A methionine just past the end of a helix marks the binding site on this bacterial YecA family protein. With nearby tyrosine, alanine and leucine side chains, it forms a nonpolar patch on an otherwise acidic surface.

The target sequence is: MNQLTDRQAFEAMVLFLEQFYDRTQSDDIAGLLSDLMIAADNQTADPAAWQDWLCCIEKVSPANIPASRQ

The starting design, a 93-residue minibinder, is: SLKEQYKTSAARRELIKRIRERIDSGRARADSPIDLPVYEAHKAVSALLDKVDDDEASEKQQLDILDAKDDLQAAKKVQLKAYKEARRLGLLQ

Predicted structure:
């Protein structure tokens, strides 16, 4: 019953990585999070990050992975 | 490693392409004190990469690029901290 849009799933992933960064203080994770931030113009700081995300969503889509709704 | 990322002409060209995309996207945000230092740091890395021929970067050029990338990473840490603080205070969306 908890369905997420592509945008909501992206935001959830960013929050997950922020929690991981809080525990590790990894400079590489900080740089990644900086690139993934959605600015006031509603675009990711790195414009390729959103496109990479959409590709990842497609690869795990039910149409490409015939799972039993797992 | 960073050194492996600069060993080939193809890897360097891909890095330059990604940095130019960040400069273009960051230009509209250059008035923001949160975003400006990262925009400037990307420009600094791009300027150094533009000076490298299609052959290998010299030892000095490699060190200068690594130093500029360290500065960019530090700027991204400051930017991230500022975004998280602003969000904590309810100033983003």
């Amino acid at each position: 019953m908890n369905q997420l849009t592509d945008r909501q799933a992206f935001e959830a992933m960013v929050l997950f990585l922020e929690q991981f960064y809080d525990r590790t203080q990894s400079d590489d994770i900080a740089g990644l999070l900086s690139d993934l931030m959605i600015a006031a113009d509603n675009q990711t700081a790195d414009p390729a990050a959103w496109q990479d995300w959409l590709c990842c969503i497609e690869k795990v889509s039910p149409a490409n992975i015939p799972a039993s709704r797992q | 490693s960073l050194k492996e990322q600069y060993k080939t002409s193809a890897a360097r060209r891909e890095l330059i392409k990604r940095i130019r995309e960040r400069i273009d996207s960051g230009r509209a945000r250059a008035d923001s004190p949160i975003d400006l230092p990262v925009y400037e740091a990307h420009k600094a890395v791009s300027a150094l990469l533009d000076k490298v021929d299609d052959d290998e970067a010299s030892e000095k050029q490699q060190l200068d690029i690594l130093d500029a990338k360290d500065d960019l990473q530090a700027a991204k840490k400051v930017q991230l901290k500022a975004y998280k603080e602003a969000r904590r205070l309810g100033l983003l969306q």

All structures and binding effects described here come from computation, not measurement.

At the outset, the binder's third helix sets Leu80 and Tyr83 against that methionine, target Met37. Along the same helix, Lys76, Lys77, Lys84 and Arg87 form salt bridges with target Asp35, Asp27, Asp22 and Glu18, respectively. The binder's first helix and the loop after it meet the target mainly between Ala39 and Pro47. Each variant is built on and compared with the best design so far, called the working design.

Arginine in place of Lys76 is predicted to worsen binding. In the binder's third helix, the lysine lies against target Gly31 and Ser34 and pairs with Asp35. Arginine keeps the charge, but the variant cannot be placed reliably on the target. Its broad guanidinium group may fit poorly where a slender lysine sits well, and Lys76 stays.

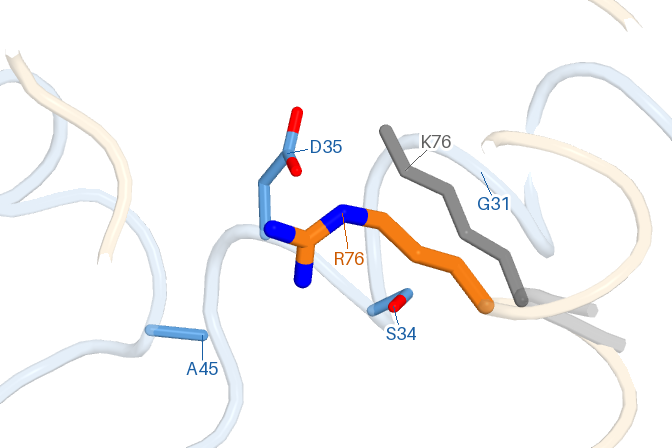
Arginine (orange) in place of binder Lys76 (gray), with target Gly31, Ser34, Asp35 and Ala45 (blue). The close-ups each come from a single predicted structure, whose polar contacts are dashed; the text follows the consensus of the predictions, so the two can differ.

Against the working design, tyrosine in place of Arg22 together with phenylalanine in place of Arg29 is expected to lose on binding. These arginines, in the binder's first helix and following loop, pair with target Asp35 and Asp41. Aromatic rings cannot make those salt bridges, and no dependable bound arrangement emerges. The loss cannot be assigned to either replacement alone, and both are dropped.

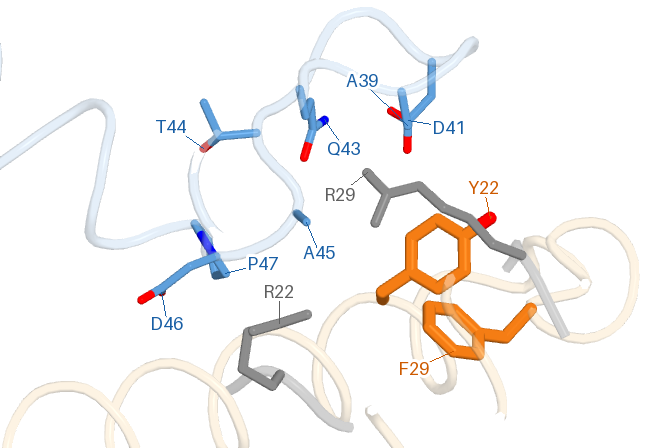
Tyrosine and phenylalanine in place of binder Arg22 and Arg29, overlaid on the earlier pose near target Ala39, Asp41 and Asp46.

For isoleucine in place of Leu80, the prediction is little change in binding. The binder's leucine rests on target Tyr21, Ala30, Leu33 and Met37, and isoleucine reaches the same residues as well as Ser34. The patch apparently accepts either branching pattern. The working design keeps leucine.

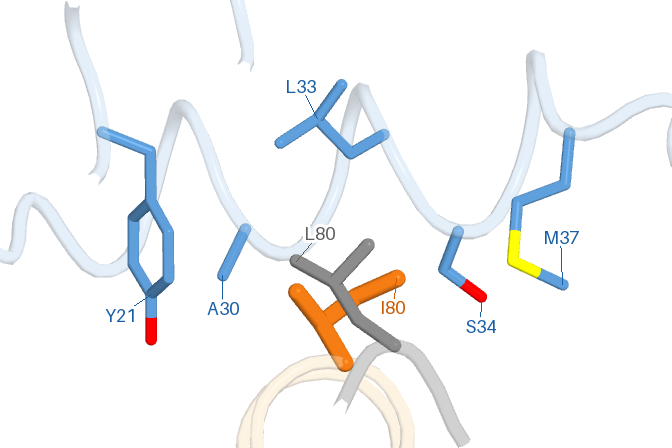
Isoleucine in place of binder Leu80, with target Tyr21, Ala30, Leu33, Ser34 and Met37.

With asparagine in place of Arg22, the binder is expected to bind about equally well. The arginine's salt bridge to target Asp35 and its contact with Asp46 disappear, and asparagine finds no lasting partner. Binder Lys76 also loses touch with target Ser34. Arg22 remains, although its salt bridge appears dispensable.

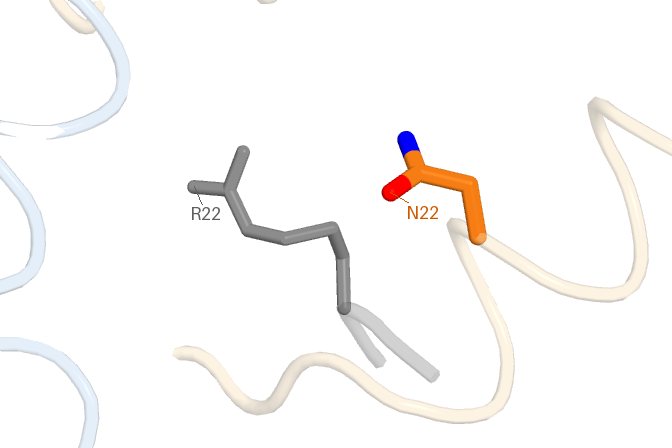
Asparagine in place of binder Arg22, with the old binder overlaid on the new pose and no target residue close enough to draw.

Isoleucine in place of Arg18 improves predicted binding by a large margin. Neither side chain at this first-helix position makes steady contact with the target. Elsewhere, binder Arg22 loses its bridge to target Asp35, and binder Lys76 its contact with target Ser34. These changes do not explain the gain, though an effect on how the binder's helices settle is possible. This variant becomes the working design.

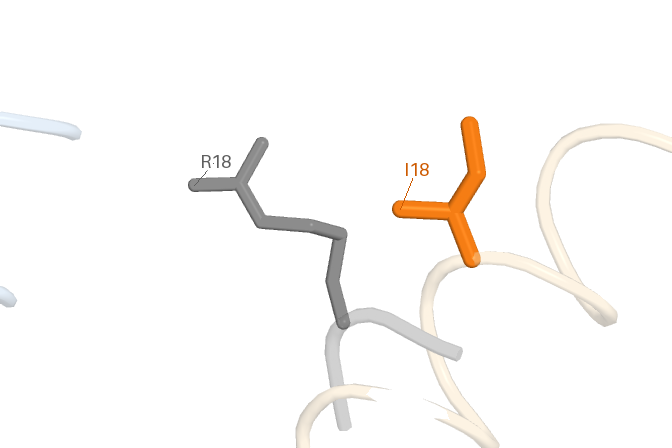
Isoleucine in place of binder Arg18, with the old binder overlaid on the new pose and no target residue close enough to draw.

Compared with this new working design, glutamate in place of Gln61 plus phenylalanine in place of Leu80 is predicted to weaken binding. Position 61, in the third helix, has no regular target partner before or after, and phenylalanine covers the same patch as leucine. Some contacts are gained, including the bridge from binder Arg22 to target Asp35, while binder Arg29 leaves target Pro47 and binder Gln73 loses its hydrogen bond to target Asp27. The cause remains unresolved, and neither replacement is kept.

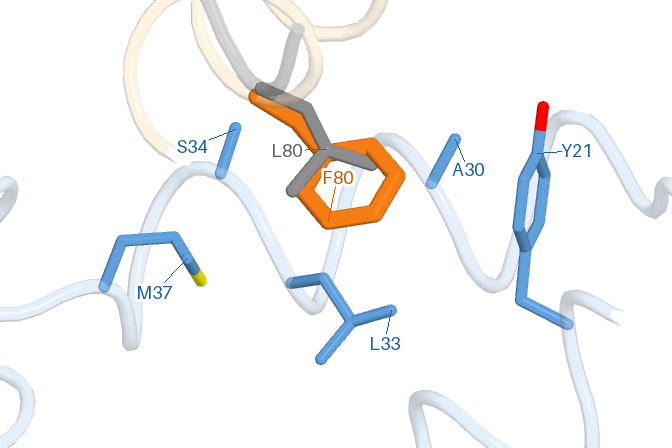
Phenylalanine in place of binder Leu80, with target Tyr21, Ala30, Leu33, Ser34 and Met37.

For arginine in place of Gln73, the prediction is a sharp reduction in binding. This third-helix glutamine donates a hydrogen bond to the backbone of target Asp27. Arginine merely leans on that residue and forms no salt bridge. A nearby acid evidently does not guarantee an ion pair, and the larger side chain may be hard to accommodate. Gln73 is retained.

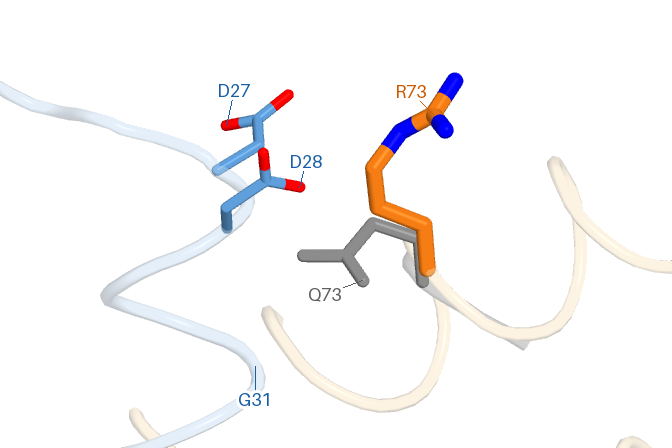
Arginine in place of binder Gln73, with target Asp27, Asp28 and Gly31.

If the binder carries arginine in place of both Ser25 and Gln79, it is expected to bind better. In the first helix, Ser25 only grazes target Ala48, whereas Arg25 reaches a salt bridge with target Asp52. In the third, Gln79 rests on target Ser34, whereas Arg79 hydrogen-bonds to that serine's side chain and backbone, touches target Ala45 and pairs with Asp35. Binder Lys76 gains a backbone hydrogen bond with target Ser34, although binder Lys84 loses its bridge to target Asp22. Long, positive side chains plausibly suit both acidic sites, but their contributions cannot be separated. Both are carried forward.

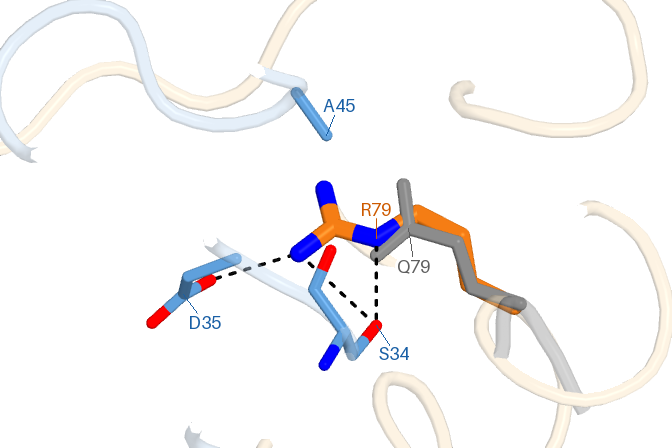
Arginine in place of binder Gln79, with target Ser34, Asp35 and Ala45.

Glutamate in place of Arg22 improves computed binding. By now the arginine has no steady target contact, and glutamate makes none either. The gains lie elsewhere: binder Arg29 hydrogen-bonds to the backbone of target Thr44, while binder Tyr83 and Leu92 meet target Ile38 and Ala40, respectively. The effect seems indirect, perhaps through better charge balance in an arginine-rich part of the binder. Glu22 joins the working design.

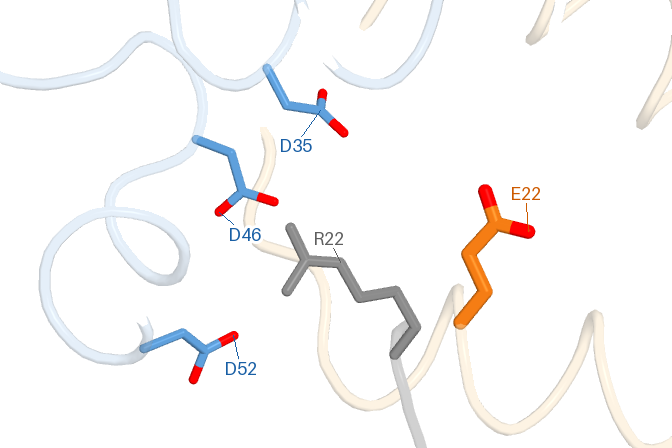
Glutamate in place of binder Arg22, with target Asp35, Asp46 and Asp52.

Against the updated working design, arginine in place of Gln73 is again predicted to lose on binding. As before, a hydrogen bond to the backbone of target Asp27 gives way to simple contact. The repetition in a different background suggests a local mismatch, and the replacement is set aside.

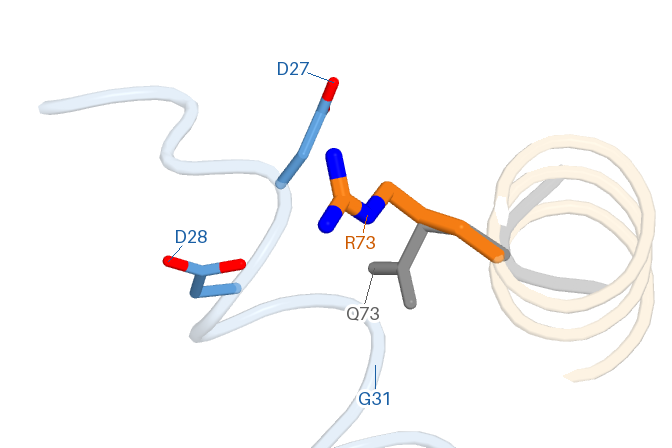
Arginine in place of binder Gln73, beside target Asp27, Asp28 and Gly31.

For lysine in place of Arg25 with valine in place of Arg29, the prediction is much weaker binding. Lys25 preserves the salt bridge to target Asp52. Valine, short and uncharged, touches only target Pro47, giving up the arginine's bridge to Asp41, hydrogen bond to Thr44 and contact with Ala45. Binder Tyr83 also loses target Ile38. The contacts point toward position 29, although this pair does not isolate it. Both arginines stay.

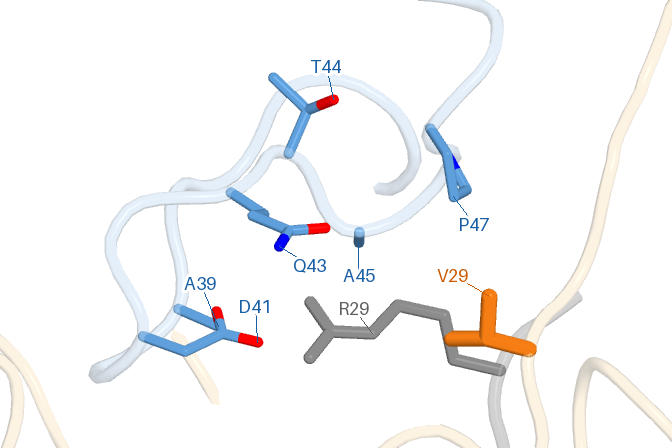
Valine in place of binder Arg29, with target residues including Asp41, Thr44, Ala45 and Pro47.

With arginine in place of Glu21, the binder is expected to bind about as well as before. Neither residue at this first-helix position engages the target steadily. Extra positive charge without a partner seems to offer little, even against an acidic target, and Glu21 is kept.

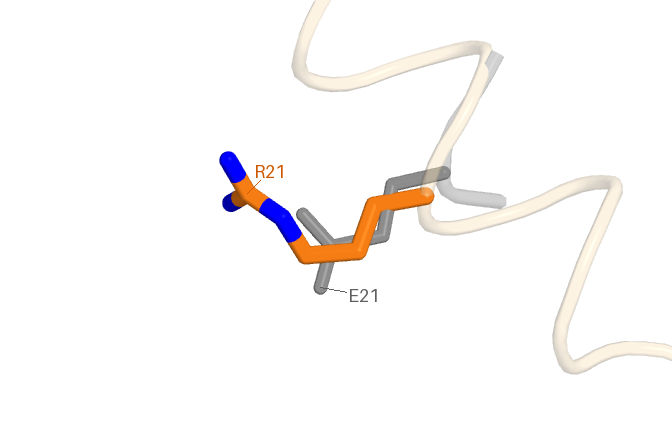
Arginine in place of binder Glu21, with no target residue close enough to draw.

Serine in place of Arg27 leaves predicted binding about level. This binder loop residue keeps its backbone hydrogen bond to target Asp46 and trades contact with target Ala48 for a further hydrogen bond to Asp46. Binder Arg29 meanwhile loses its bond to target Thr44. The changes may roughly cancel, and the working design is unaltered.

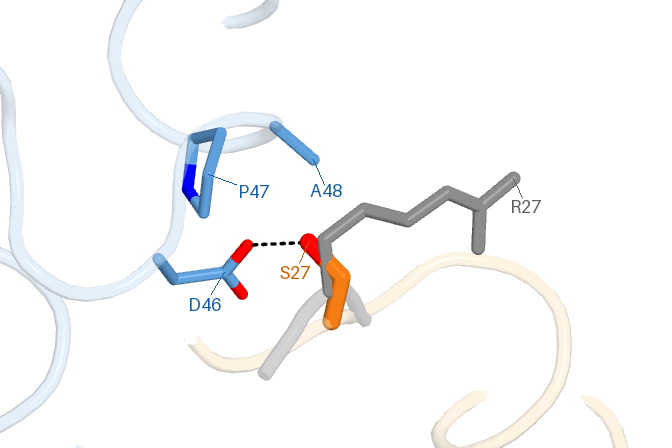
Serine in place of binder Arg27, with target Asp46, Pro47 and Ala48.

Against the working design, tyrosine in place of Leu80 with histidine in place of Arg87 roughly ties on computed binding. Tyrosine covers most of the nonpolar patch and adds a hydrogen bond to target Glu18. Histidine gives up the arginine's bridge to that glutamate, instead touching target Ile38 and bonding to its backbone. Binder Lys84 now pairs with target Glu18, while binder Gln73 loses its bond to target Asp27. The third helix thus exchanges partners without evident profit, and neither replacement is adopted.

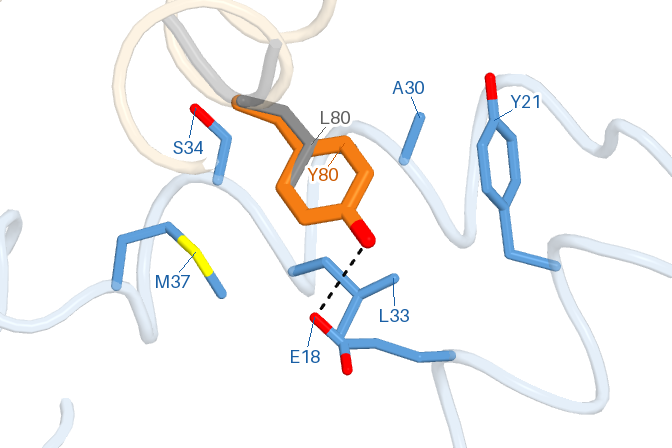
Tyrosine in place of binder Leu80, with target residues including Glu18, Tyr21, Leu33 and Met37.

For isoleucine in place of Arg27, the prediction is reduced binding. The backbone hydrogen bond to target Asp46 is lost, and isoleucine only brushes target Ala45, Asp46 and Pro47. Binder Arg29 also lets go of target Thr44, but that happens with serine too, at no clear cost. A likelier explanation is that the β-branched side chain disturbs the loop's backbone. Arg27 stays.

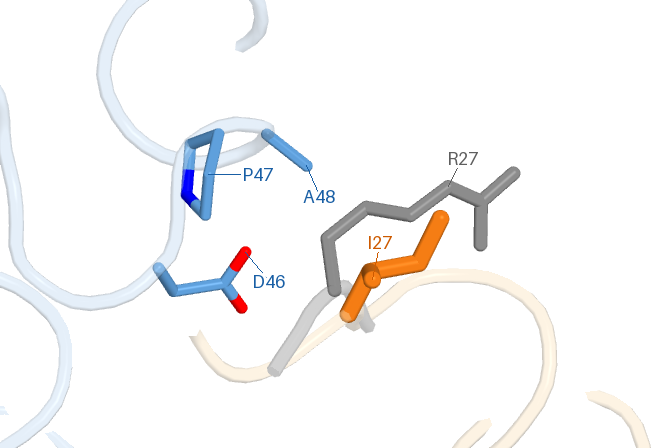
Isoleucine in place of binder Arg27, with target Asp46, Pro47 and Ala48.

Given lysine in place of Arg27 and arginine in place of Gln73, the binder is expected to bind worse. Lysine retains the backbone bond to target Asp46, though not the contact with Ala48. Arg73 once more lies against target Asp27 without a hydrogen bond. Its earlier losses make it the probable cause, but lysine is untested alone. Both are discarded.

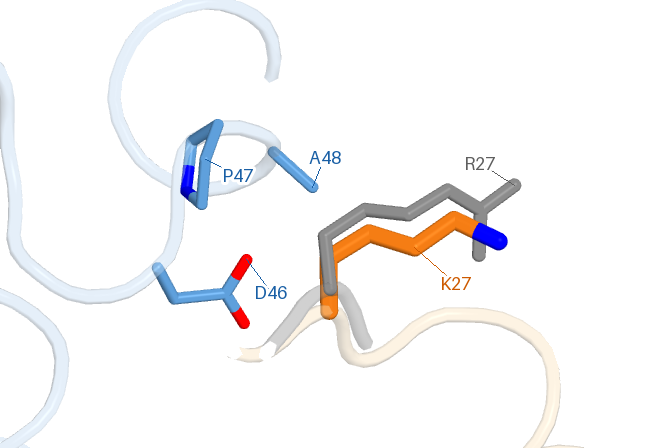
Lysine in place of binder Arg27, with target Asp46, Pro47 and Ala48.

Asparagine in place of Gln73 holds computed binding about steady. The shorter amide loses the hydrogen bond to target Asp27 and makes no lasting contact of its own. That bond therefore appears dispensable, which suggests that arginine's penalty here comes from its bulk or charge. The working design keeps glutamine.

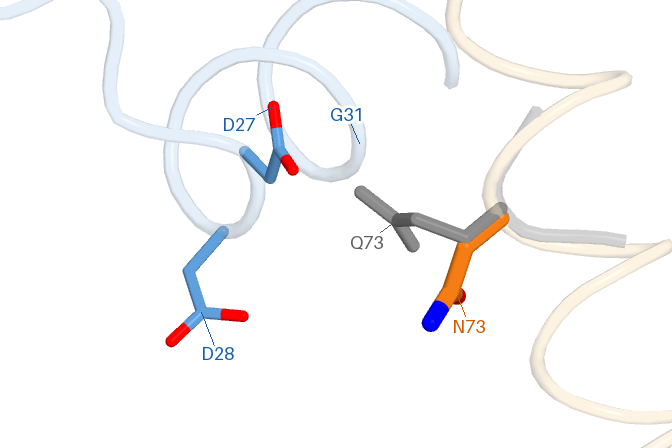
Asparagine in place of binder Gln73, with target Asp27, Asp28 and Gly31.

Set against the working design, the variant with phenylalanine in place of Tyr83 is predicted to bind about equally well. The third-helix ring still lies on target Met37, Ala39 and Ala45, though it loses Ile38, and binder Gln73 loses its bond to target Asp27. The ring seems to matter more than the hydroxyl group. Tyr83 is retained.

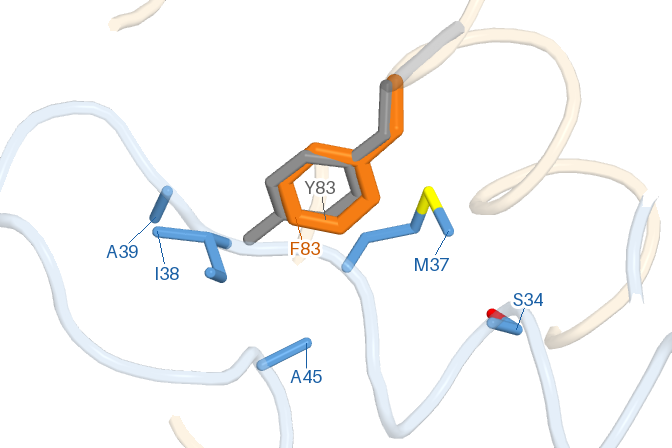
Phenylalanine in place of binder Tyr83, with target Ser34, Met37, Ile38, Ala39 and Ala45.

The best design overall carries isoleucine in place of Arg18, glutamate in place of Arg22, and arginine in place of both Ser25 and Gln79. Its interface is modelled with confidence, and its predicted binding is far better than that of the starting design.

Its sequence is: SLKEQYKTSAARRELIKIIREEIDRGRARADSPIDLPVYEAHKAVSALLDKVDDDEASEKQQLDILDAKDDLQAAKKVRLKAYKEARRLGLLQ

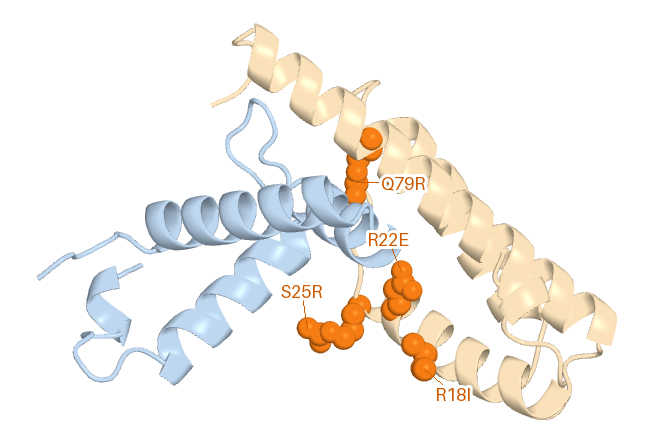
The final complex, with the target pale blue, the binder pale orange and side chains that differ from the start as orange spheres.

For this target, the predictions favor a nonpolar center flanked by positive side chains that each reach an acid. Binder positions 80 and 83 cover the patch around target Met37, with leucine or isoleucine serving at 80 and tyrosine or phenylalanine at 83. Binder Lys76 and Arg79 converge on target Ser34 and Asp35. Around them, binder Arg25, Arg29, Lys77, Lys84 and Arg87 pair in the final model with target Asp52, Asp41, Asp27, Asp22 and Glu18, respectively. Binder position 27 does best with a residue that preserves the backbone bond to target Asp46, such as arginine or serine.

The predictions also favor isoleucine at binder position 18 and glutamate at 22, so residues without steady target contacts deserve attention. They disfavor arginine at 73 or 76 and isoleucine at 27. Nonpolar replacements for binder Arg29 also look unfavorable, as does phenylalanine at 80, although the evidence for these comes only from paired replacements.